# Fitting a nanobody to an acidic patch on S-adenosylmethionine decarboxylase

A glutamate juts from a helix of bacterial S-adenosylmethionine decarboxylase, an enzyme of polyamine synthesis, and meets the first binding loop of a nanobody. Around it lies a mostly helical surface where acidic and hydrophobic side chains mingle.

The target: MLGCEWIIDAYGCDPDRLRDLEVMIGLCETIVEQLELHVVGKPVWHQFPGHAGVTGLYLLSESHLACHTYPEVRVATLNLYCCRWIQERPWNELLSEILGASHCDVVSLTRGRNANLNSSPSKESDR

The starting nanobody: EVQLVESGGGVVQPGRSLRLSCAASGLLFSLYVMHWVRQAPGKGLEWIGNINYRGKTSYNPSLKSLVTISRDDSTNTLYLQMNSLRAEDTAIYYCARSYAGVKRFDYWGKGTLVTVSS

Modelled complex:
């Protein structure tokens, strides 16, 4: 495999937190620090007119992290791609604490499985 | 609901040491950067220092030799050790929290008064 991707959808979030750029910065900085990832350059953020959701992109030395919020439907979406294995995060606890999420759907994907690399996926074989 | 409750304040003689505590509840304490801030009578807020989730501390340079911040994640408690107290250390002492990488404090305690008098 060439990399792994985490796709996270958080539901039932607090809309005021989803409109708060500093809350979303804090969430992403927490993810980066706890996974020992390294930011390249400065993250890019944009807040939309209307419902005031935010979107953000982090270029990382081994990966990228993106997020997007939908305060009008109380949803946050995140994706983290890394070209190396990273340990499973307790995503539900993190997103419940910072965003007030009631539950999260978390999908992990192996990327580049058919590349001519003689490596086995992690023990998360069918995830 | 998040609560931060400081304790350990009181009247203390100059030259003595004092340890303040901040009991935290309603949060995943280990996720946050925790701070100590004080306000002397008639003065503005003065940041003392912080401690991150890994236990790394940063201090106001003017106070660095006099204070030590620690945390105990098993009891959700933040500590401030102050040594060689002086009259100018008389203040209300607050604990506060922030997210990583963010300057804004989103919750504060009510404070505990420390009076240094001979």
């Amino acid at each position: 495999m060439l990399g792994c991707e985490w796709i996270i959808d958080a539901y039932g979030c607090d809309p005021d937190r989803l409109r708060d750029l500093e809350v979303m910065i804090g969430l992403c900085e927490t993810i980066v620090e706890q996974l020992e990832l390294h930011v390249v350059g400065k993250p890019v953020w944009h807040q939309f007119p209307g419902h005031a959701g935010v979107t953000g992109l982090y270029l990382l030395s081994e990966s990228h992290l993106a997020c997007h919020t939908y305060p009008e439907v109380r949803v946050a979406t995140l994706n983290l791609y890394c070209c190396r294995w990273i340990q499973e995060r307790p995503w539900n606890e993190l997103l419940s604490e910072i965003l007030g999420a009631s539950h999260c759907d978390v999908v992990s994907l192996t990327r580049g499985r058919n590349a001519n690399l003689n490596s086995s996926p992690s023990k998360e074989s069918d995830r | 609901e998040v609560q931060l409750v400081e304790s350990g304040g009181g009247v203390v003689q100059p030259g003595r040491s004092l340890r303040l505590s901040c009991a935290a509840s309603g949060l995943l304490f280990s996720l946050y950067v925790m701070h100590w801030v004080r306000q002397a009578p008639g003065k503005g807020l003065e940041w003392i220092g912080n401690i991150n989730y890994r236990g790394k501390t940063s201090y106001n340079p003017s106070l660095k030799s006099l204070v030590t911040i620690s945390r105990d994640d098993s009891t959700n408690t933040l500590y401030l050790q102050m040594n060689s107290l002086r009259a100018e250390d008389t203040a209300i002492y607050y604990c506060a929290r922030s997210y990583a990488g963010v300057k804004r404090f989103d919750y504060w305690g009510k404070g505990t008064l420390v009076t240094v008098s001979s």

That glutamate is the target's Glu97. Numbering runs sequentially along each chain rather than by an antibody scheme. Every swap is made in the nanobody's binding loops, CDR1 to CDR3, and each variant is built on and compared with the best design so far, the incumbent. However plausible they look, all structures and binding outcomes here are computed, not measured.

## 1. Val102→Ile

Val102, in CDR3, rests against the target's Glu22 and Ile25. Does isoleucine here gain or lose affinity?

Prediction: It loses affinity, so valine stays.

Isoleucine touches the same partners, and the contacts don't explain the loss.

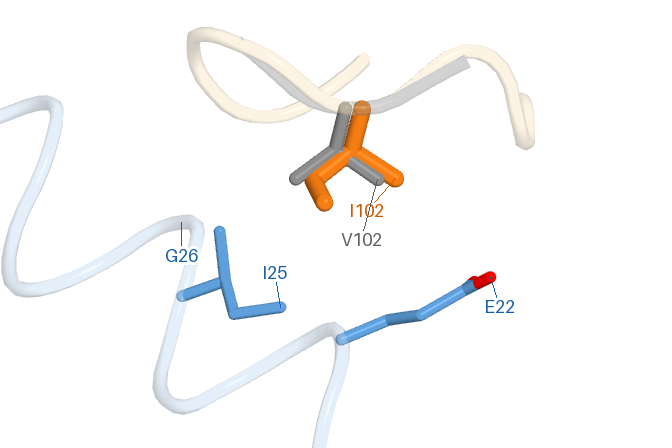
Val102→Ile, with the old side chain in gray, the new one in orange, and target Glu22, Ile25 and Gly26 in blue. Dashes in these pictures mark polar contacts in a single prediction; the description keeps to bonds found in a majority of the models.

## 2. Gly101→Val

Neighboring Gly101 only grazes the target's Ile25 and Glu29. Where does a valine variant stand against the incumbent?

Prediction: Far behind.

No reliable bound arrangement emerges. There may be no room for a side chain, or the loop may need a bend that glycine makes easily.

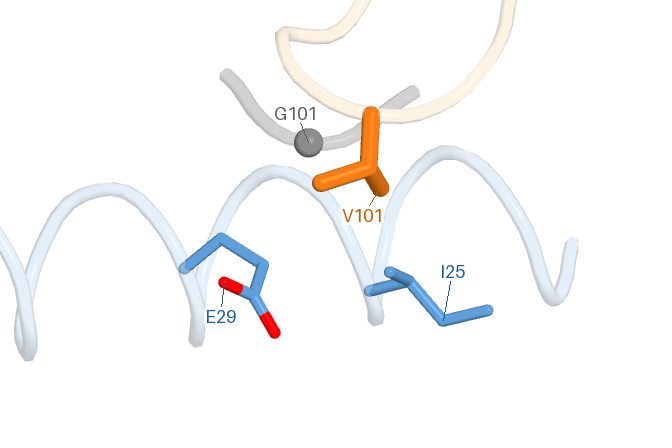
Gly101→Val, overlaid on the incumbent's pose beside target Ile25 and Glu29.

## 3. Arg97→Glu

The nanobody's Arg97, at the start of CDR3, makes marginal contact with the target's Glu97. Is the glutamate version a better binder?

Prediction: No, it is a much poorer one.

The variant finds no convincing position on the target. Reversing the charge probably turns attraction to Glu97 into repulsion, which needs no close contact.

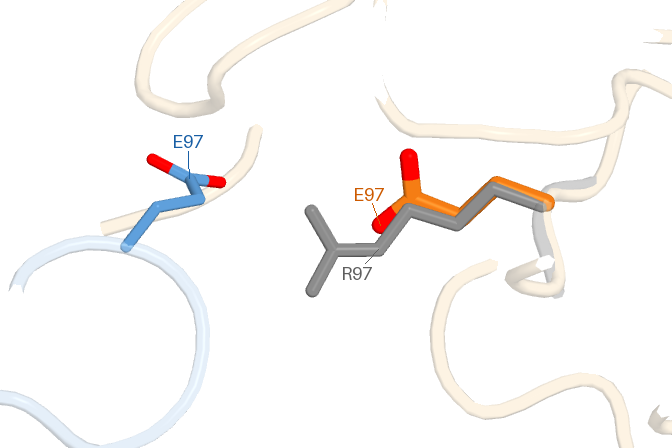
Arg97→Glu, overlaid on the incumbent's pose beside target Glu97.

## 4. Arg104→His

Arg104, in CDR3, forms salt bridges with the target's Asp20 and Glu22 and lies against the latter. Does histidine raise or lower affinity?

Prediction: It lowers affinity sharply.

The binding geometry becomes uncertain. Histidine is shorter and mostly neutral, so it likely cannot bridge these carboxylates.

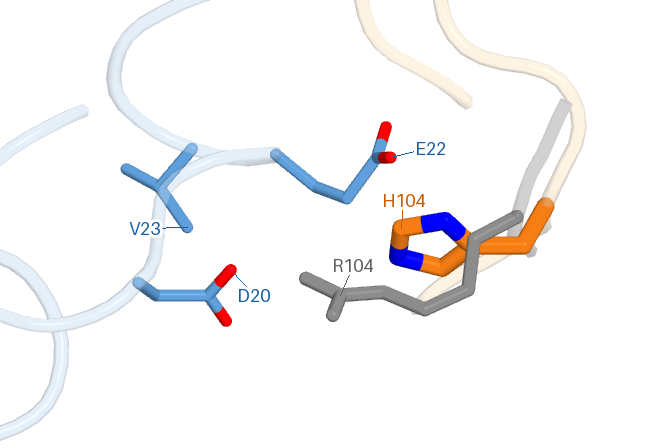
Arg104→His near target Asp20, Glu22 and Val23.

## 5. Tyr32→Arg

Tyr32, in CDR1, leans on the target's Glu97 and hydrogen-bonds to it. Where does arginine leave the design?

Prediction: Well behind the incumbent.

No dependable complex appears, despite the complementary charge. The spot seems to need tyrosine's flat ring and well-placed hydroxyl.

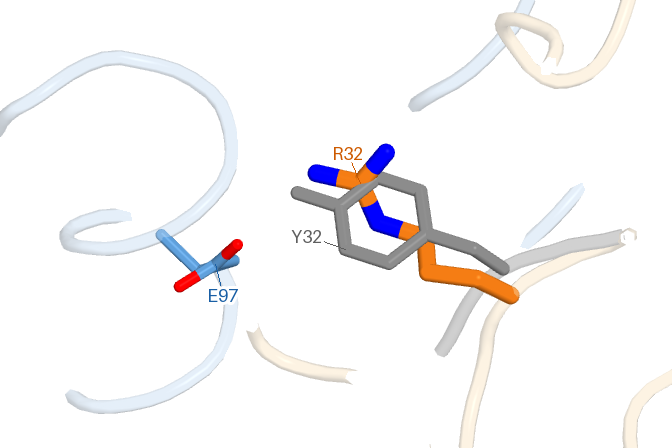
Tyr32→Arg, overlaid on the incumbent's pose beside target Glu97.

## 6. Gly101→Asp

Back in CDR3, Gly101 skims the target's Ile25 and Glu29. Does aspartate make a better binder?

Prediction: No, a far poorer one. The starting design remains the incumbent.

Again the nanobody cannot be placed with confidence. Repulsion from Glu29 may contribute, but neutral valine also fails, which points to space or backbone shape.

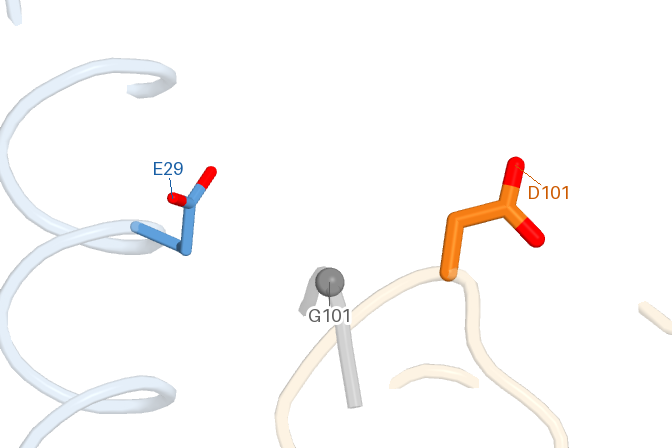
Gly101→Asp, overlaid on the incumbent's pose beside target Glu29.

## 7. Leu31→Ile

Leu31, in CDR1, nestles against the target's Leu94 and Glu97. Does its isomer isoleucine gain or lose affinity?

Prediction: It gains affinity and becomes the incumbent.

The side chain's contact shifts to the target's Ile98. Branching nearer the backbone may fit this hydrophobic stretch of helix better.

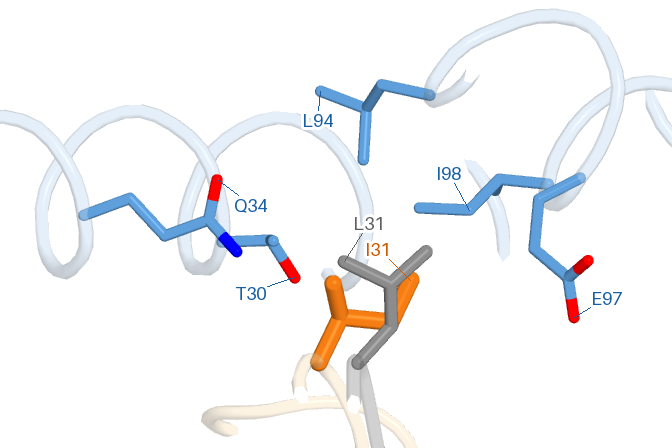
Leu31→Ile among target Thr30, Gln34, Leu94, Glu97 and Ile98.

## 8. Tyr53→Trp

Tyr53, in CDR2, touches the target's Glu33 and hydrogen-bonds to its backbone. Where does a tryptophan variant stand?

Prediction: About level with the incumbent, so the swap is not kept.

Tryptophan also hydrogen-bonds to Glu33 and lies across it and Gln34. Extra aromatic surface apparently buys nothing here.

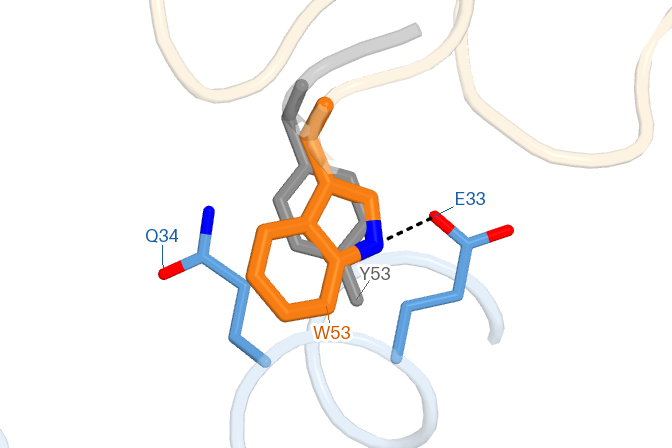
Tyr53→Trp near target Glu33 and Gln34.

## 9. Tyr53→Gly

Glycine removes the Tyr53 side chain that meets the target's Glu33. Is this version a better binder?

Prediction: Yes, and it takes over as the incumbent.

Gly53 hardly reaches Glu33, and the nanobody's Arg54 loses its hydrogen bond to that residue's backbone. However, the nanobody's Asn52 now touches and hydrogen-bonds to Glu33, while its Ile31 gains contact with target Glu97. Removing the ring may let the loops settle more snugly.

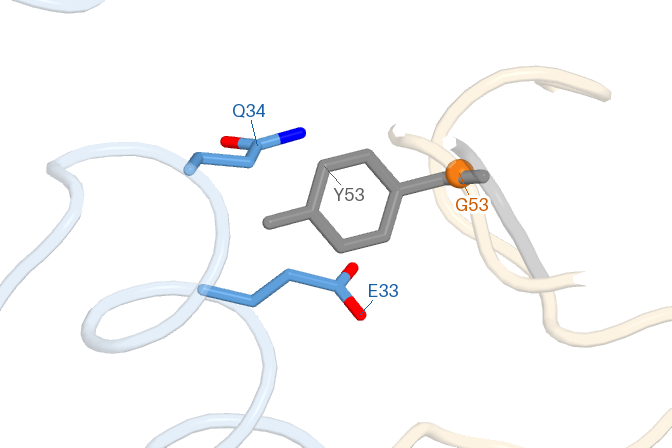
Tyr53→Gly near target Glu33 and Gln34.

## 10. Leu28→Met

Leu28, in CDR1, lies against the target's Glu93 and Glu97, and its backbone hydrogen-bonds to Glu97. Does methionine add or cost affinity?

Prediction: Neither, so leucine stays.

The same contacts persist, as might be expected when the hydrogen bond comes from the backbone and the side chains are similar in size.

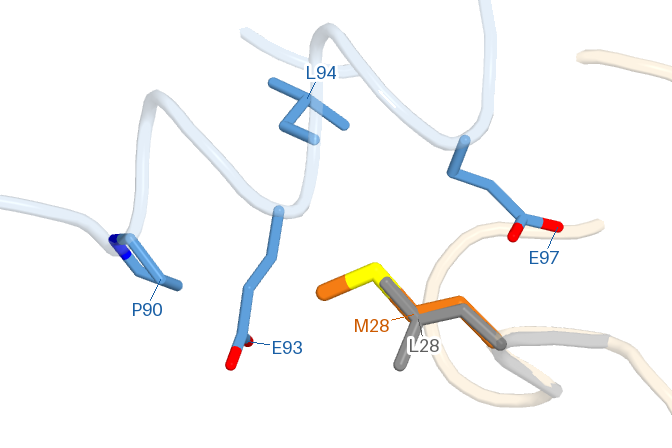
Leu28→Met near target Pro90, Glu93, Leu94 and Glu97.

## 11. Tyr99→Leu

Tyr99, in CDR3, covers the target's Val23, Gly26 and Ile98. Where does leucine place the design?

Prediction: Ahead of the incumbent, and the swap is carried forward.

Leucine keeps Gly26 and Ile98 but gives up Val23. A glycine leaves a shallow hollow on a helix, which leucine may fill more comfortably than a long, polar-tipped tyrosine.

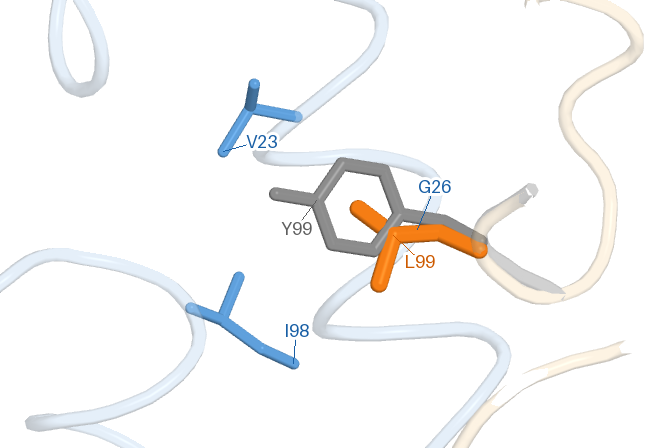
Tyr99→Leu near target Val23, Gly26 and Ile98.

## 12. Leu27→Phe

The nanobody's Leu27, in CDR1, just brushes the target's Glu97. Is the phenylalanine version a better binder?

Prediction: No, they are on par, and leucine stays.

The ring also only brushes Glu97, suggesting a peripheral position. A new hydrogen bond from the nanobody's Gly53 backbone to target Glu33 brings no evident benefit.

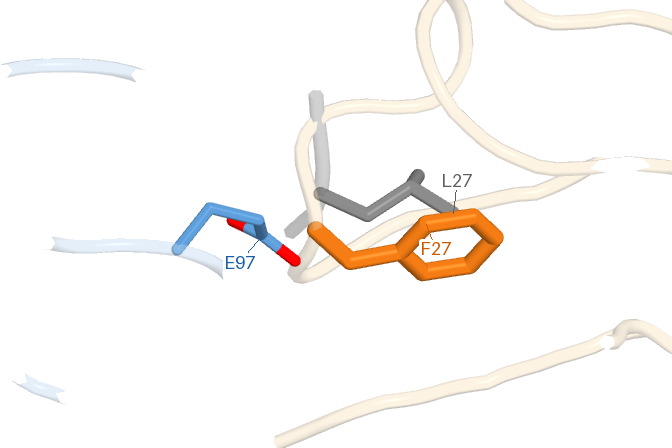
Leu27→Phe near target Glu97.

## 13. Tyr32→Asp

Tyr32 still rests on the target's Glu97 and hydrogen-bonds to it. Does aspartate gain or lose affinity?

Prediction: It loses a great deal.

A negative charge now sits close to Glu97, and the nanobody's Ile31 loses contact with target Leu94. Repulsion probably hurts, but since arginine fails too, losing tyrosine itself is the likely common cause.

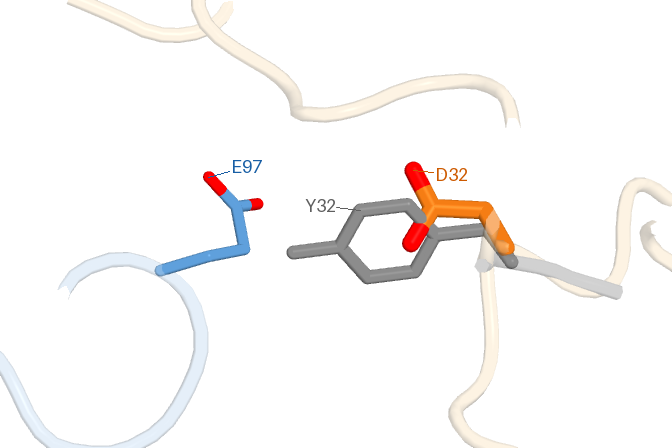
Tyr32→Asp near target Glu97.

## 14. Leu99→Ile

Leu99 sits against the target's Gly26 and Ile98. Where does an isoleucine variant stand?

Prediction: Far behind the incumbent.

Isoleucine keeps Gly26 but misses Ile98, and the nanobody's Val102 comes off target Ile25. A new hydrogen bond from the nanobody's Ser30 backbone to target Gln34 does not compensate. Both tyrosine and leucine reach Ile98, so branching nearer the backbone may spoil that reach and displace CDR3.

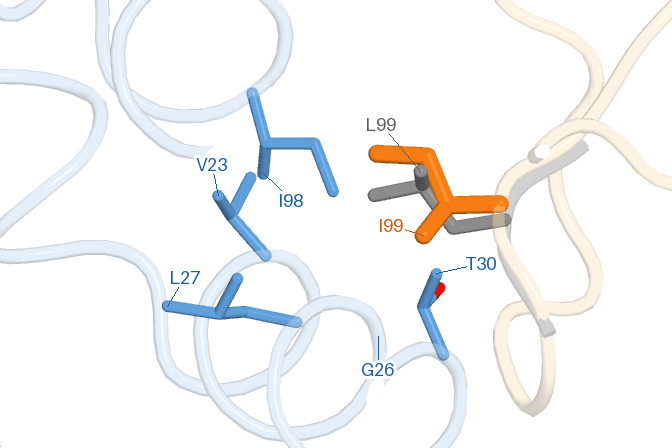
Leu99→Ile among target Val23, Gly26, Leu27, Thr30 and Ile98.

## 15. Leu28→Ile

Leu28 still touches the target's Glu93 and Glu97, with a backbone hydrogen bond to the latter. Does isoleucine make a better binder?

Prediction: No, the two are about equal, and the incumbent stands.

As with methionine, these contacts all survive, so the exact side-chain shape seems to matter little.

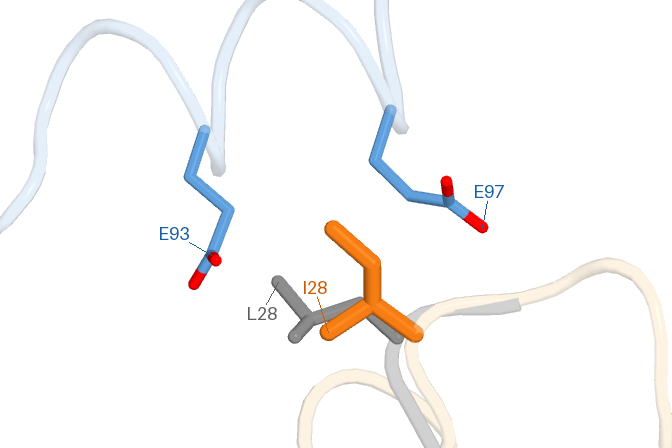
Leu28→Ile near target Glu93 and Glu97.

## 16. Val33→Ile

The nanobody's Val33, in CDR1, has no consistent contact with the target. Does isoleucine raise or lower affinity?

Prediction: It lowers affinity, so valine stays.

Isoleucine makes no lasting contact either, leaving the loss unexplained. Its extra bulk might disturb nearby loops.

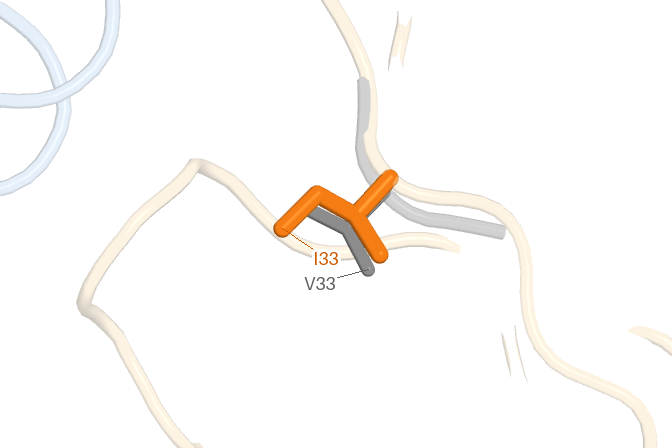
Val33→Ile, with no target residue close enough to draw.

## What this target wants

The best design carries Leu31→Ile/Tyr53→Gly/Tyr99→Leu. It is predicted to bind far better than the start, with a confidently modelled interface.

Its sequence: EVQLVESGGGVVQPGRSLRLSCAASGLLFSIYVMHWVRQAPGKGLEWIGNINGRGKTSYNPSLKSLVTISRDDSTNTLYLQMNSLRAEDTAIYYCARSLAGVKRFDYWGKGTLVTVSS

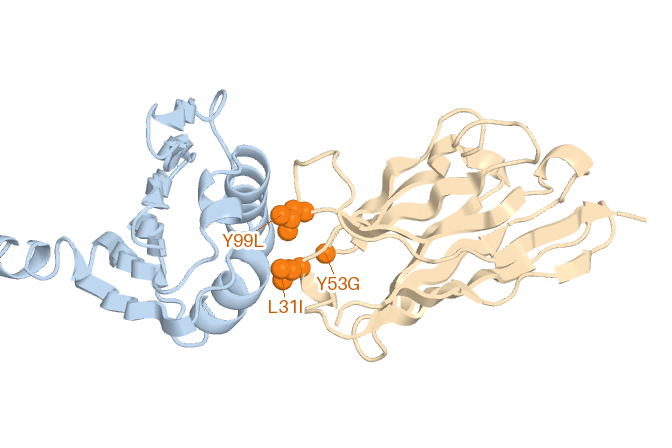
The whole final complex, with the target in pale blue, the nanobody in pale orange, and side chains that differ from the start as orange spheres.

The predictions favor a binder that gives the target's acids well-placed partners. Target Glu97 receives hydrogen bonds from the nanobody's Tyr32 and Leu28 backbone and, in the final model, a salt bridge from Arg97. The nanobody's Arg104 bridges target Asp20 and Glu22. In CDR2, Asn52 hydrogen-bonds to target Glu33 and Arg54 pairs with target Glu36, though no variant tests either directly.

Between these polar anchors, the models prefer aliphatic side chains of particular shapes: isoleucine at nanobody position 31 against target Leu94 and Ile98, leucine at 99 against Gly26 and Ile98, and valine at 102 against Glu22 and Ile25. Glycine beats the alternatives tried at 53 and 101, while 27 and 28 tolerate other hydrophobic residues.

The predictions argue against acids near target Glu97, against replacing the nanobody's Tyr32 or Arg104, and against added bulk at its positions 33, 101 and 102. They also warn against treating leucine and isoleucine as interchangeable: the same swap helps at 31, changes little at 28 and hurts badly at 99.